# Single substitutions in a minibinder against a protoglobin domain

A histidine, flanked by lysine, methionine and leucine, marked the site on the target, a protoglobin domain-containing protein from Pseudomonadota. It offered a hydrogen bond within a largely hydrophobic surface that also carried several arginines. The starting design, a 69-residue minibinder, met this surface with two helices, the first making most of the contacts.

Target sequence: MKEIVRYLGIGTRSQLLAEQLWQHIEEPSGEIIGAFYRDTQQSAAGSLLEGRIIERLSVAQREHWHSLFNSGFDDAYLRRAALIGIKHHEMGLDPKWYIAAYALMKARFAEHLLLHTDVPLPLKSALVVTLEKYVAVDMALALSSYSSWLVD

Starting binder sequence: MTRRERRRALRKLLQALYIIMFFLAYFFAAKDDDDDDDDDDDDEEDLEDMKELFKKLKRAMKKARKALQ

Predicted structure:
Amino acid sequence: MKEIVRYLGIGTRSQLLAEQLWQHIEEPSGEIIGAFYRDTQQSAAGSLLEGRIIERLSVAQREHWHSLFNSGFDDAYLRRAALIGIKHHEMGLDPKWYIAAYALMKARFAEHLLLHTDVPLPLKSALVVTLEKYVAVDMALALSSYSSWLVD
Amino acid sequence: MTRRERRRALRKLLQALYIIMFFLAYFFAAKDDDDDDDDDDDDEEDLEDMKELFKKLKRAMKKARKALQ
């Protein structure tokens, strides 16, 4: 994993930007995650989701995002990120839906940084680039449980 | 409801079920990673609720995929 982090050019400056990134998305992350659940509740799947279930799932998701951007890729983060991939694999989630869900979450965070923050454009650009790199590490760790079976 | 409308609704249902499953894995991973034990009876009840949710998700996905064949 260190080689991927190095290849992406993630260093001390990136980590400072990641922490700033989290400061900008921490508050809206609850709304962004909540919007996913509201869309789901309006579908035929809505009977599966109760308010307390939604709240508990949202906490777990936000804790992971916090760890991604603030941990500096420490051992605790690396272990949890790998476990997330293992759980997705054990539950039988098709890897393409895993990738699609990450892409959608990432797109909504990027949209917020670009449209709803009051920072100079060069900083917005740096934050979005950092978002791309950090989510790529997170996805790579989660997909490691599929590495022997990923042909595409 | 037309066949086209029904198939679109079934595909949207599957998408929603996949998204719920995506989030559910974060909860299960957090529980397996947690070697400390600050949890209580509520945490154990939450785990059983999430396991039941997973069973319901699997049944719903199988049913929706079969209906789309």

All structures and outcomes here came from computational prediction, and no affinity was measured. Each variant carried one substitution and was compared with the template, meaning the best design up to that point.

## 1. Alanine 29 to serine

Binder Ala29, in the first helix, rested against target Leu83 and Ile84. With serine in its place, the variant scored below the template and was set aside. Ser29 kept both contacts and added hydrogen bonds to the backbone of the same residues. These may not have repaid the cost of stripping water from a hydroxyl between hydrophobic side chains.

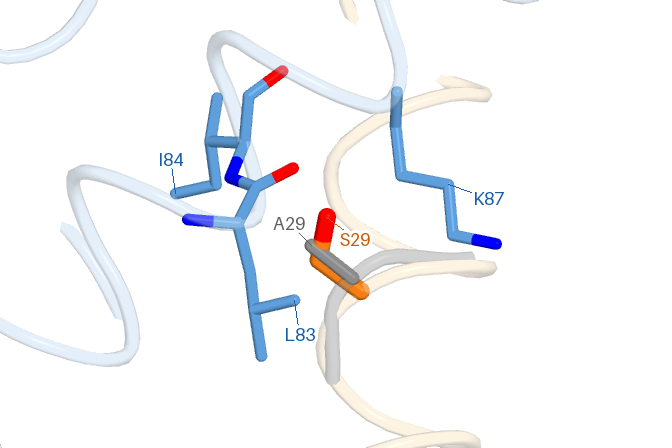
Binder alanine 29 (gray) to serine (orange), with target Leu83, Ile84 and Lys87 in blue. Each close-up shows one of several predicted models, with close polar atoms joined by dashes; the text counts only contacts that most of the models share.

## 2. Leucine 53 to methionine

In the binder's second helix, Leu53 touched target Leu48. Methionine left the modelled interaction essentially unchanged, and leucine stayed. The longer side chain reached target Leu49 and Ile53 as well as Leu48, but the cost of ordering a flexible methionine may have offset that gain.

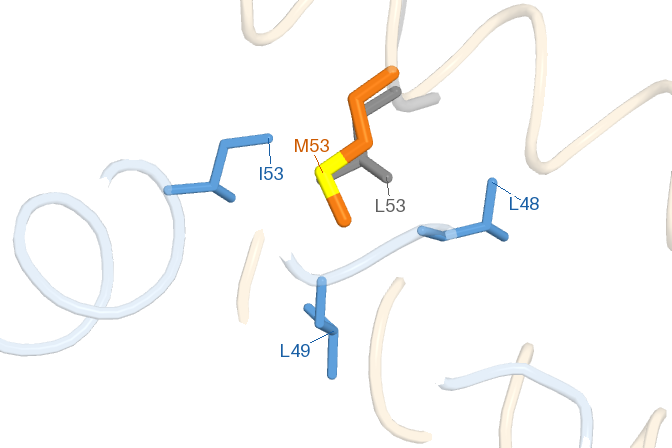
Binder leucine 53 to methionine, with target Leu48, Leu49 and Ile53.

## 3. Lysine 56 to phenylalanine

Binder Lys56 also lay against target Leu48. Substituting phenylalanine was predicted to destabilize the complex, so lysine was retained. The ring found no additional partner, and binder Leu13 lost contact with target Ala45. Lysine may suit this position because its carbon chain can cover leucine while its charged tip stays in water.

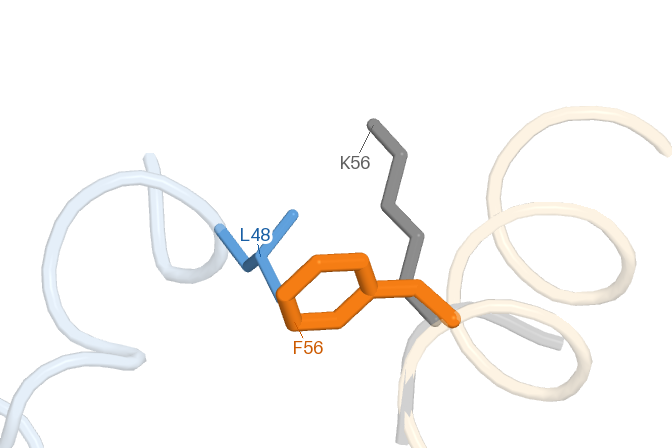
Binder lysine 56 to phenylalanine, beside target Leu48.

## 4. Alanine 25 to glycine

Binder Ala25, in the first helix, sat against target Lys87 and His88, the site's distinctive histidine. Changing it to glycine was expected to enhance affinity, and this variant became the template.

Gly25 only grazed target Lys87, His88 and Met91. Nearby, binder Phe23 gained contact with target Ile33, and binder Phe27 with target Leu57. Binder Phe22 stopped packing against His88 but kept its backbone hydrogen bond to it, while binder Tyr26 lost its hydrogen bond to target Tyr102. Glycine usually costs helix stability, but removing the methyl group may have let the neighboring rings settle more favorably.

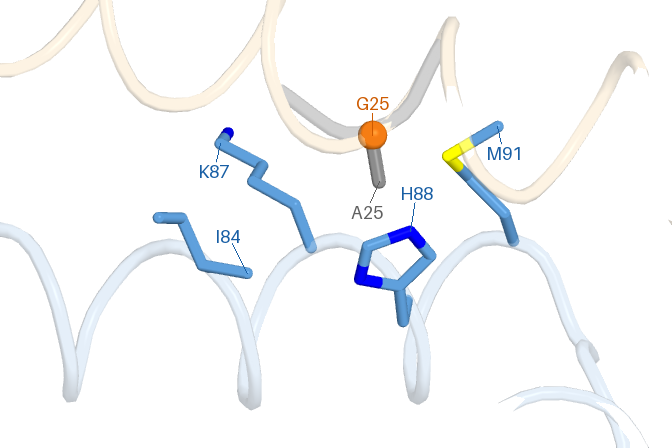
Binder alanine 25 to glycine, with target Ile84, Lys87, His88 and Met91.

## 5. Phenylalanine 27 to methionine

In the Gly25 template, binder Phe27 leaned on target Leu57. The modelled interaction got weaker with methionine, which was not kept. Met27 touched target Ile53, Arg56, Leu57 and Ala60, yet binder Met50 lost its contacts with target Ile53 and Leu57. The new side chain may have competed for a surface that the second helix already covered.

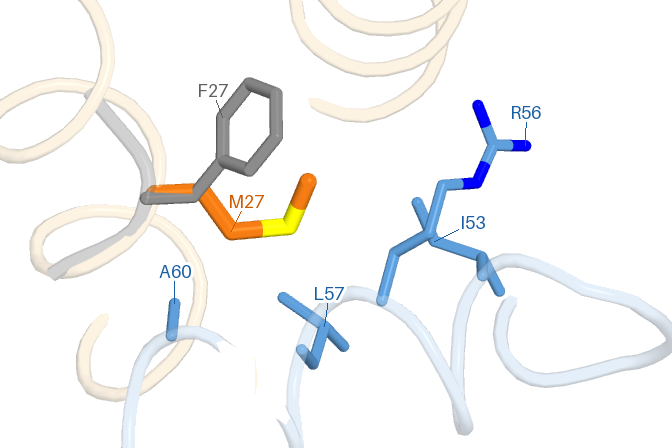
Binder phenylalanine 27 to methionine, with target Ile53, Arg56, Leu57 and Ala60.

## 6. Leucine 57 to arginine

The binder's own Leu57, in the second helix, made only glancing contact with target Leu48. The arginine variant scored far below the template and was discarded. Arg57 formed a hydrogen bond to the Leu48 backbone, while binder Leu53 shifted from target Leu48 to Leu49. Binder Leu13 and Ile20 also parted from target Ala45 and Thr40, respectively. Accommodating a long, charged side chain probably disturbed the surrounding packing.

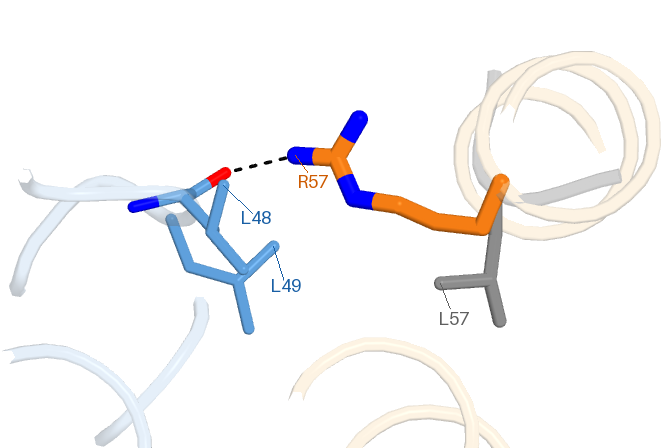
Binder leucine 57 to arginine, with target Leu48 and Leu49.

## 7. Aspartate 33 to phenylalanine

Binder Asp33 formed salt bridges with target Arg79 and Arg80 and touched Leu83. Phenylalanine scored about level with it, leaving the template as it was. The ring lay against both arginines and target Ala76. Packing apparently compensated for the lost charge pairs, which often contribute only modestly when exposed to water.

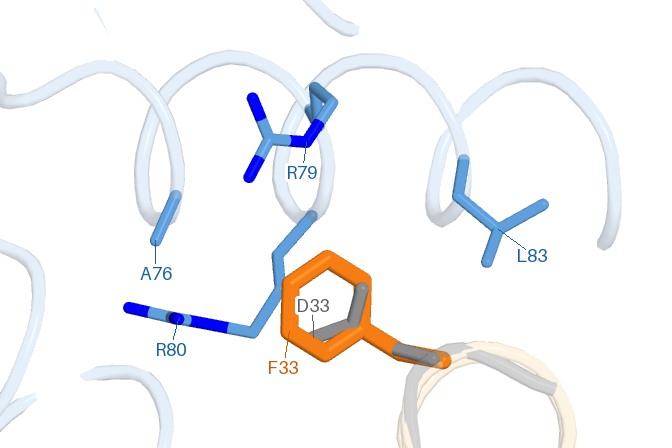
Binder aspartate 33 to phenylalanine, with target Ala76, Arg79, Arg80 and Leu83.

## 8. Methionine 21 to tyrosine

Binder Met21 fitted against target Met91, Gly92 and Leu93, where a helix gave way to a loop. Tyrosine made a much poorer predicted binder and was dropped. It hydrogen-bonded to the Met91 backbone but no longer touched Gly92. Binder Leu13, Gln15 and Phe23 lost their respective contacts with target Ala44, Trp97 and Leu57. Such scattered losses suggested that the rigid ring had shifted the first helix.

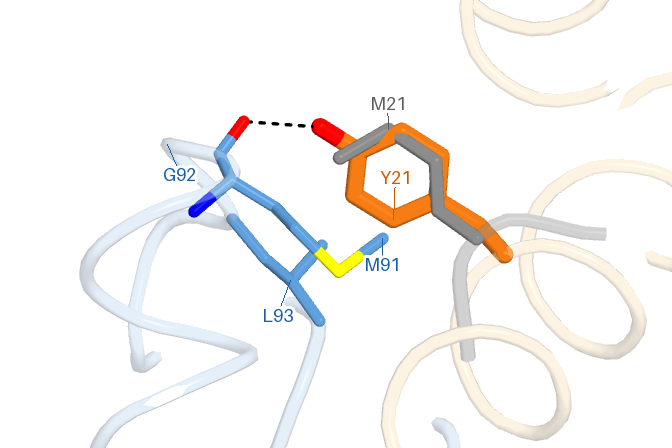
Binder methionine 21 to tyrosine, with target Met91, Gly92 and Leu93.

## 9. Phenylalanine 22 to tryptophan

Binder Phe22 nestled among target Tyr98, Ala101 and Tyr102, with a backbone hydrogen bond to His88. Tryptophan made no appreciable difference to predicted affinity, so phenylalanine remained. Trp22 preserved those interactions and also packed against target Phe36, Gln61, His88, Leu93 and Met105. The pocket seemed to have room for a larger ring, though the contacts did not explain why filling it brought no benefit.

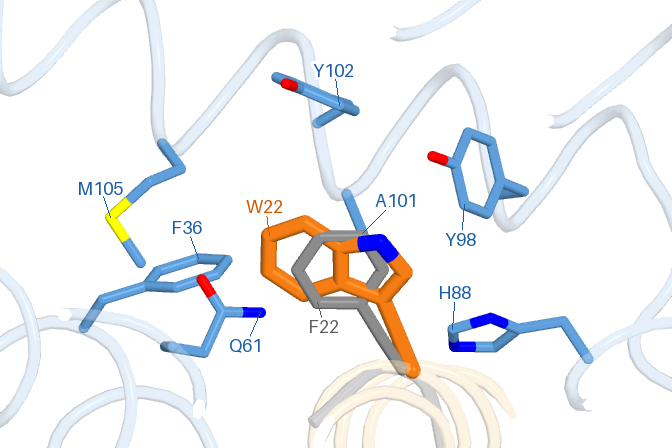
Binder phenylalanine 22 to tryptophan, with target Phe36, Gln61, His88, Tyr98, Ala101, Tyr102 and Met105.

## 10. Tyrosine 18 to methionine

Binder Tyr18 lay against target Leu93 and Trp97. Its replacement by methionine was expected to reduce affinity and was not carried forward. Met18 retained both partners and reached target Asp94, while binder Phe23 lost target Met105. A flat aromatic ring probably complemented the tryptophan better than a thin, flexible chain did.

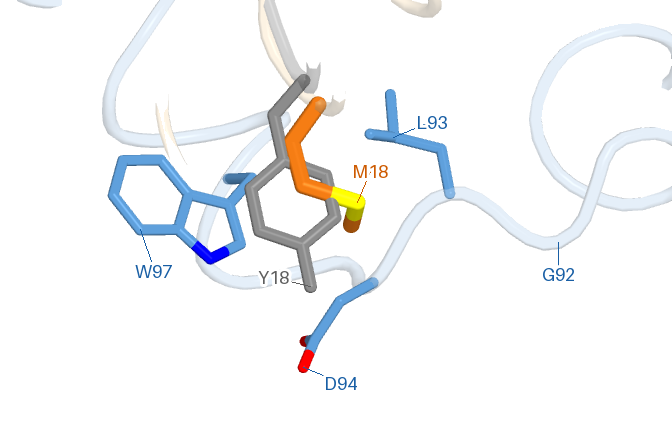
Binder tyrosine 18 to methionine, with target Gly92, Leu93, Asp94 and Trp97.

## 11. Phenylalanine 27 to leucine

Binder Phe27, still in contact with target Leu57, was next changed to leucine. This variant scored below the template, and the ring stayed. Leu27 touched target Arg56, Leu57 and Ala60, but binder Phe23 lost target Ile33 and Leu57, and binder Met50 lost target Ile53. Both aliphatic replacements thus gained contacts as their neighbors lost some, suggesting that phenylalanine fitted better with the surrounding binder side chains.

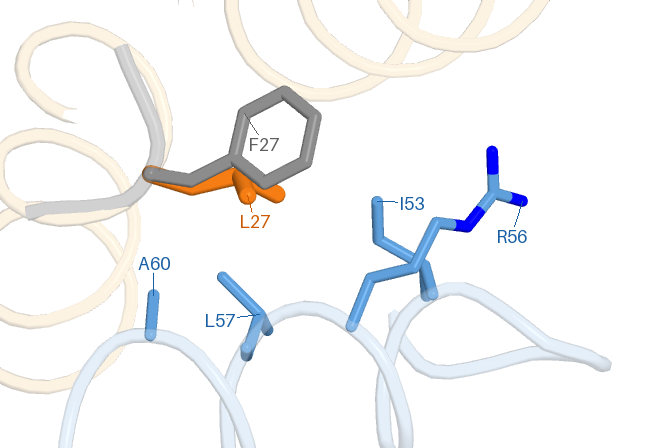
Binder phenylalanine 27 to leucine, with target Ile53, Arg56, Leu57 and Ala60.

## 12. Tyrosine 26 to asparagine

Binder Tyr26 was surrounded by target Gln61, His64, Ile84 and His88. Asparagine was predicted to destabilize the complex and was not adopted. It made a hydrogen bond to Gln61 but gave up all the ring's packing, probably leaving the pocket underfilled.

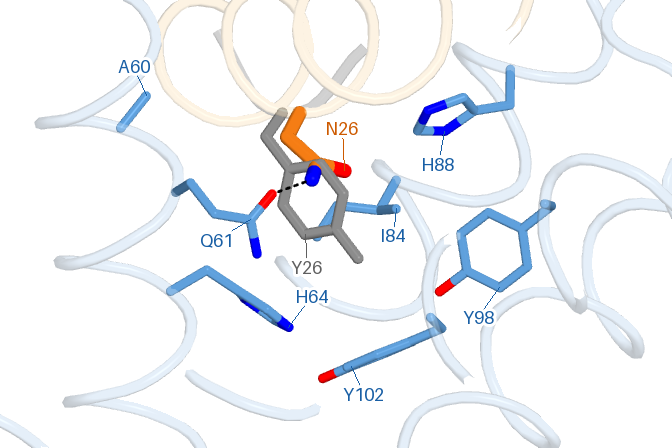
Binder tyrosine 26 to asparagine, with target residues including Gln61, His64, Ile84 and His88.

## 13. Leucine 57 to valine

Binder Leu57, which just brushed target Leu48, was shortened to valine. The modelled interaction got stronger, and the variant, carrying both Gly25 and Val57, became the template. Valine likewise made little contact with Leu48, and the only new contact was between binder Leu24 and target Leu57. That contact had also appeared in poorer variants, so it could not readily explain the gain. A compact, uncharged side chain may simply have been easier to accommodate than leucine or arginine.

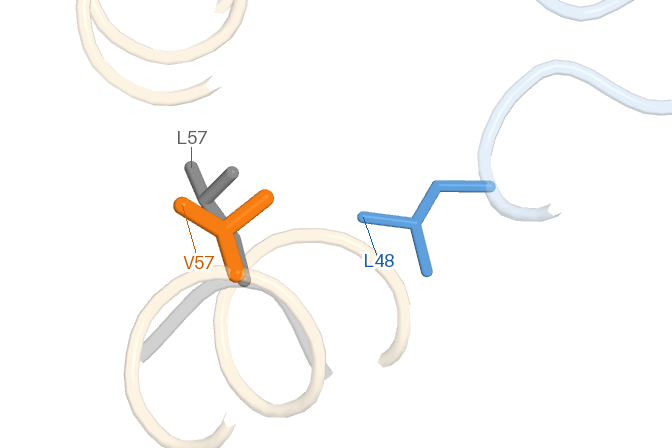
Binder leucine 57 to valine, beside target Leu48.

## 14. Phenylalanine 23 to proline

In the new template, binder Phe23 contacted target Ile33, Phe36, Tyr37, Leu57, Gln61 and Met105. Proline gave a poorer predicted binder and was set aside. Of those partners, only Phe36, Tyr37 and Leu57 remained, and contacts shifted at binder positions 16, 20, 21 and 22. The smaller residue probably left space unfilled, and its lack of a backbone amide hydrogen may have strained the helix.

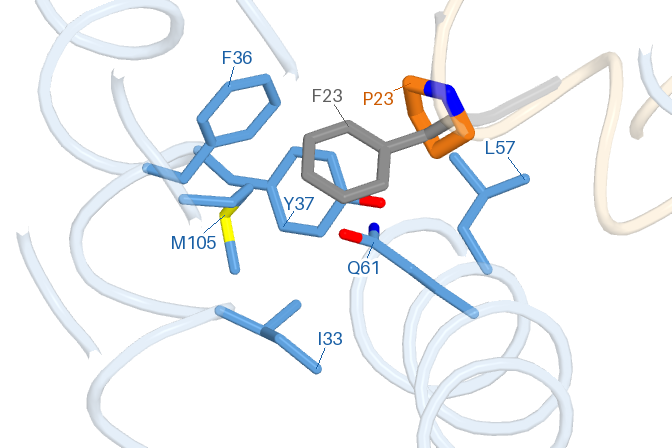
Binder phenylalanine 23 to proline, with target Ile33, Phe36, Tyr37, Leu57, Gln61 and Met105.

## 15. Tyrosine 26 to phenylalanine

Binder Tyr26 now touched target Ala60 along with Gln61, His64, Ile84 and His88. Removing its hydroxyl was expected to reduce affinity, so tyrosine was kept. Phe26 exchanged Ala60 for target Tyr102, binder Phe23 lost target Ile33 and Met105, and binder Leu24 lost target Leu57. Tyr26 had no hydrogen bond to the target in this template, so the hydroxyl may instead have helped position the ring. Together with the asparagine variant, this suggested that both parts of tyrosine mattered.

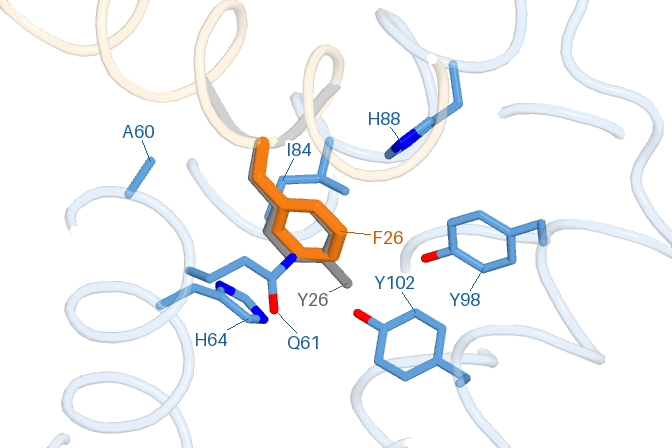
Binder tyrosine 26 to phenylalanine, with target residues including Ala60, Gln61, His64, Ile84, His88 and Tyr102.

## 16. Alanine 29 to glutamine

Binder Ala29, still seated on target Leu83 and Ile84, was replaced with glutamine. The modelled interaction became much weaker, and alanine was retained. Gln29 touched the same pair, but binder Phe23 separated from target Ile33 and Met105, and binder Leu24 from target Leu57. The return of the hydrogen bond between binder Tyr26 and target Tyr102 did not compensate. Taken with serine, the result implied that polarity was unfavorable here and that added bulk compounded the penalty.

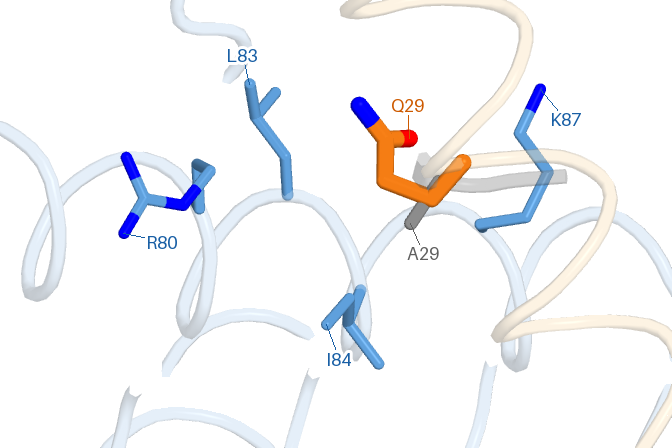
Binder alanine 29 to glutamine, with target Arg80, Leu83, Ile84 and Lys87.

## 17. Aspartate 46 to tyrosine

Binder Asp46, in the second helix, lay against target Arg56 and formed a salt bridge with it. The tyrosine variant scored about the same as the template and did not replace it. Tyr46 packed against target Ile53 and Arg56, and binder Phe27, Asp49 and Leu53 picked up contacts nearby. As at position 33, aromatic packing appeared to be a roughly even trade for a charge pair.

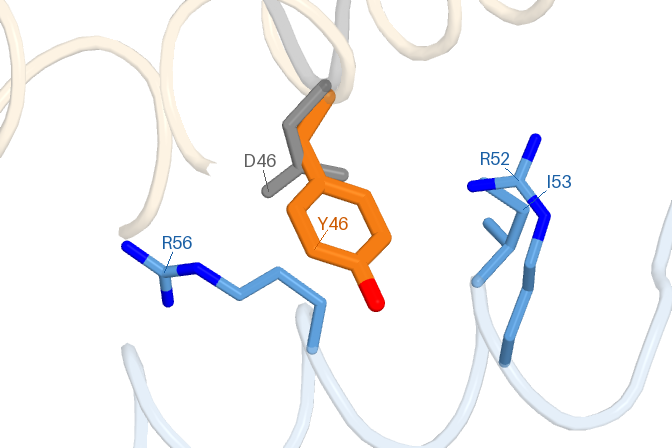
Binder aspartate 46 to tyrosine, with target Arg52, Ile53 and Arg56.

## The final design

The best design came from variant 13 and combined alanine 25 to glycine with leucine 57 to valine. It scored far above the starting design, and its interface was predicted with confidence.

Final binder sequence: MTRRERRRALRKLLQALYIIMFFLGYFFAAKDDDDDDDDDDDDEEDLEDMKELFKKVKRAMKKARKALQ

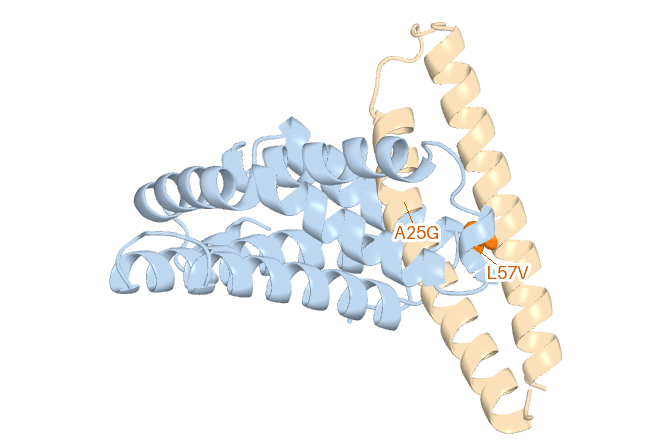
The whole final complex, with the target in pale blue, the binder in pale orange and the substitutions at positions 25 and 57 as orange spheres.

## What the predictions favored

The predictions favored a first helix that presented aromatic side chains to the hydrophobic surface around target His88. Binder Tyr18 met target Leu93 and Trp97, Phe23 occupied the region around target Phe36 and Tyr37, Tyr26 lay against target His64 and His88, and Phe27 covered target Leu57. Every replacement tried at these positions scored lower. Position 22, with its backbone hydrogen bond to His88, accepted either phenylalanine or tryptophan.

Beside these rings, small or flexible binder residues were preferred: glycine at 25 opposite target Lys87 and His88, alanine at 29 against target Leu83 and Ile84, and methionine at 21 beside target Gly92. Near target Leu48, the second helix did best with valine at 57, lysine at 56, and leucine or methionine at 53. Binder positions 33 and 46, facing target arginines, tolerated either aspartate or the aromatic residue tried.

The changes most to be avoided were larger polar or charged side chains at binder positions 21, 29 and 57, which brought the steepest predicted losses. New hydrogen bonds or extra contacts at a single position were unreliable guides, and both predicted gains in affinity came from making a side chain smaller while leaving the aromatic residues in place.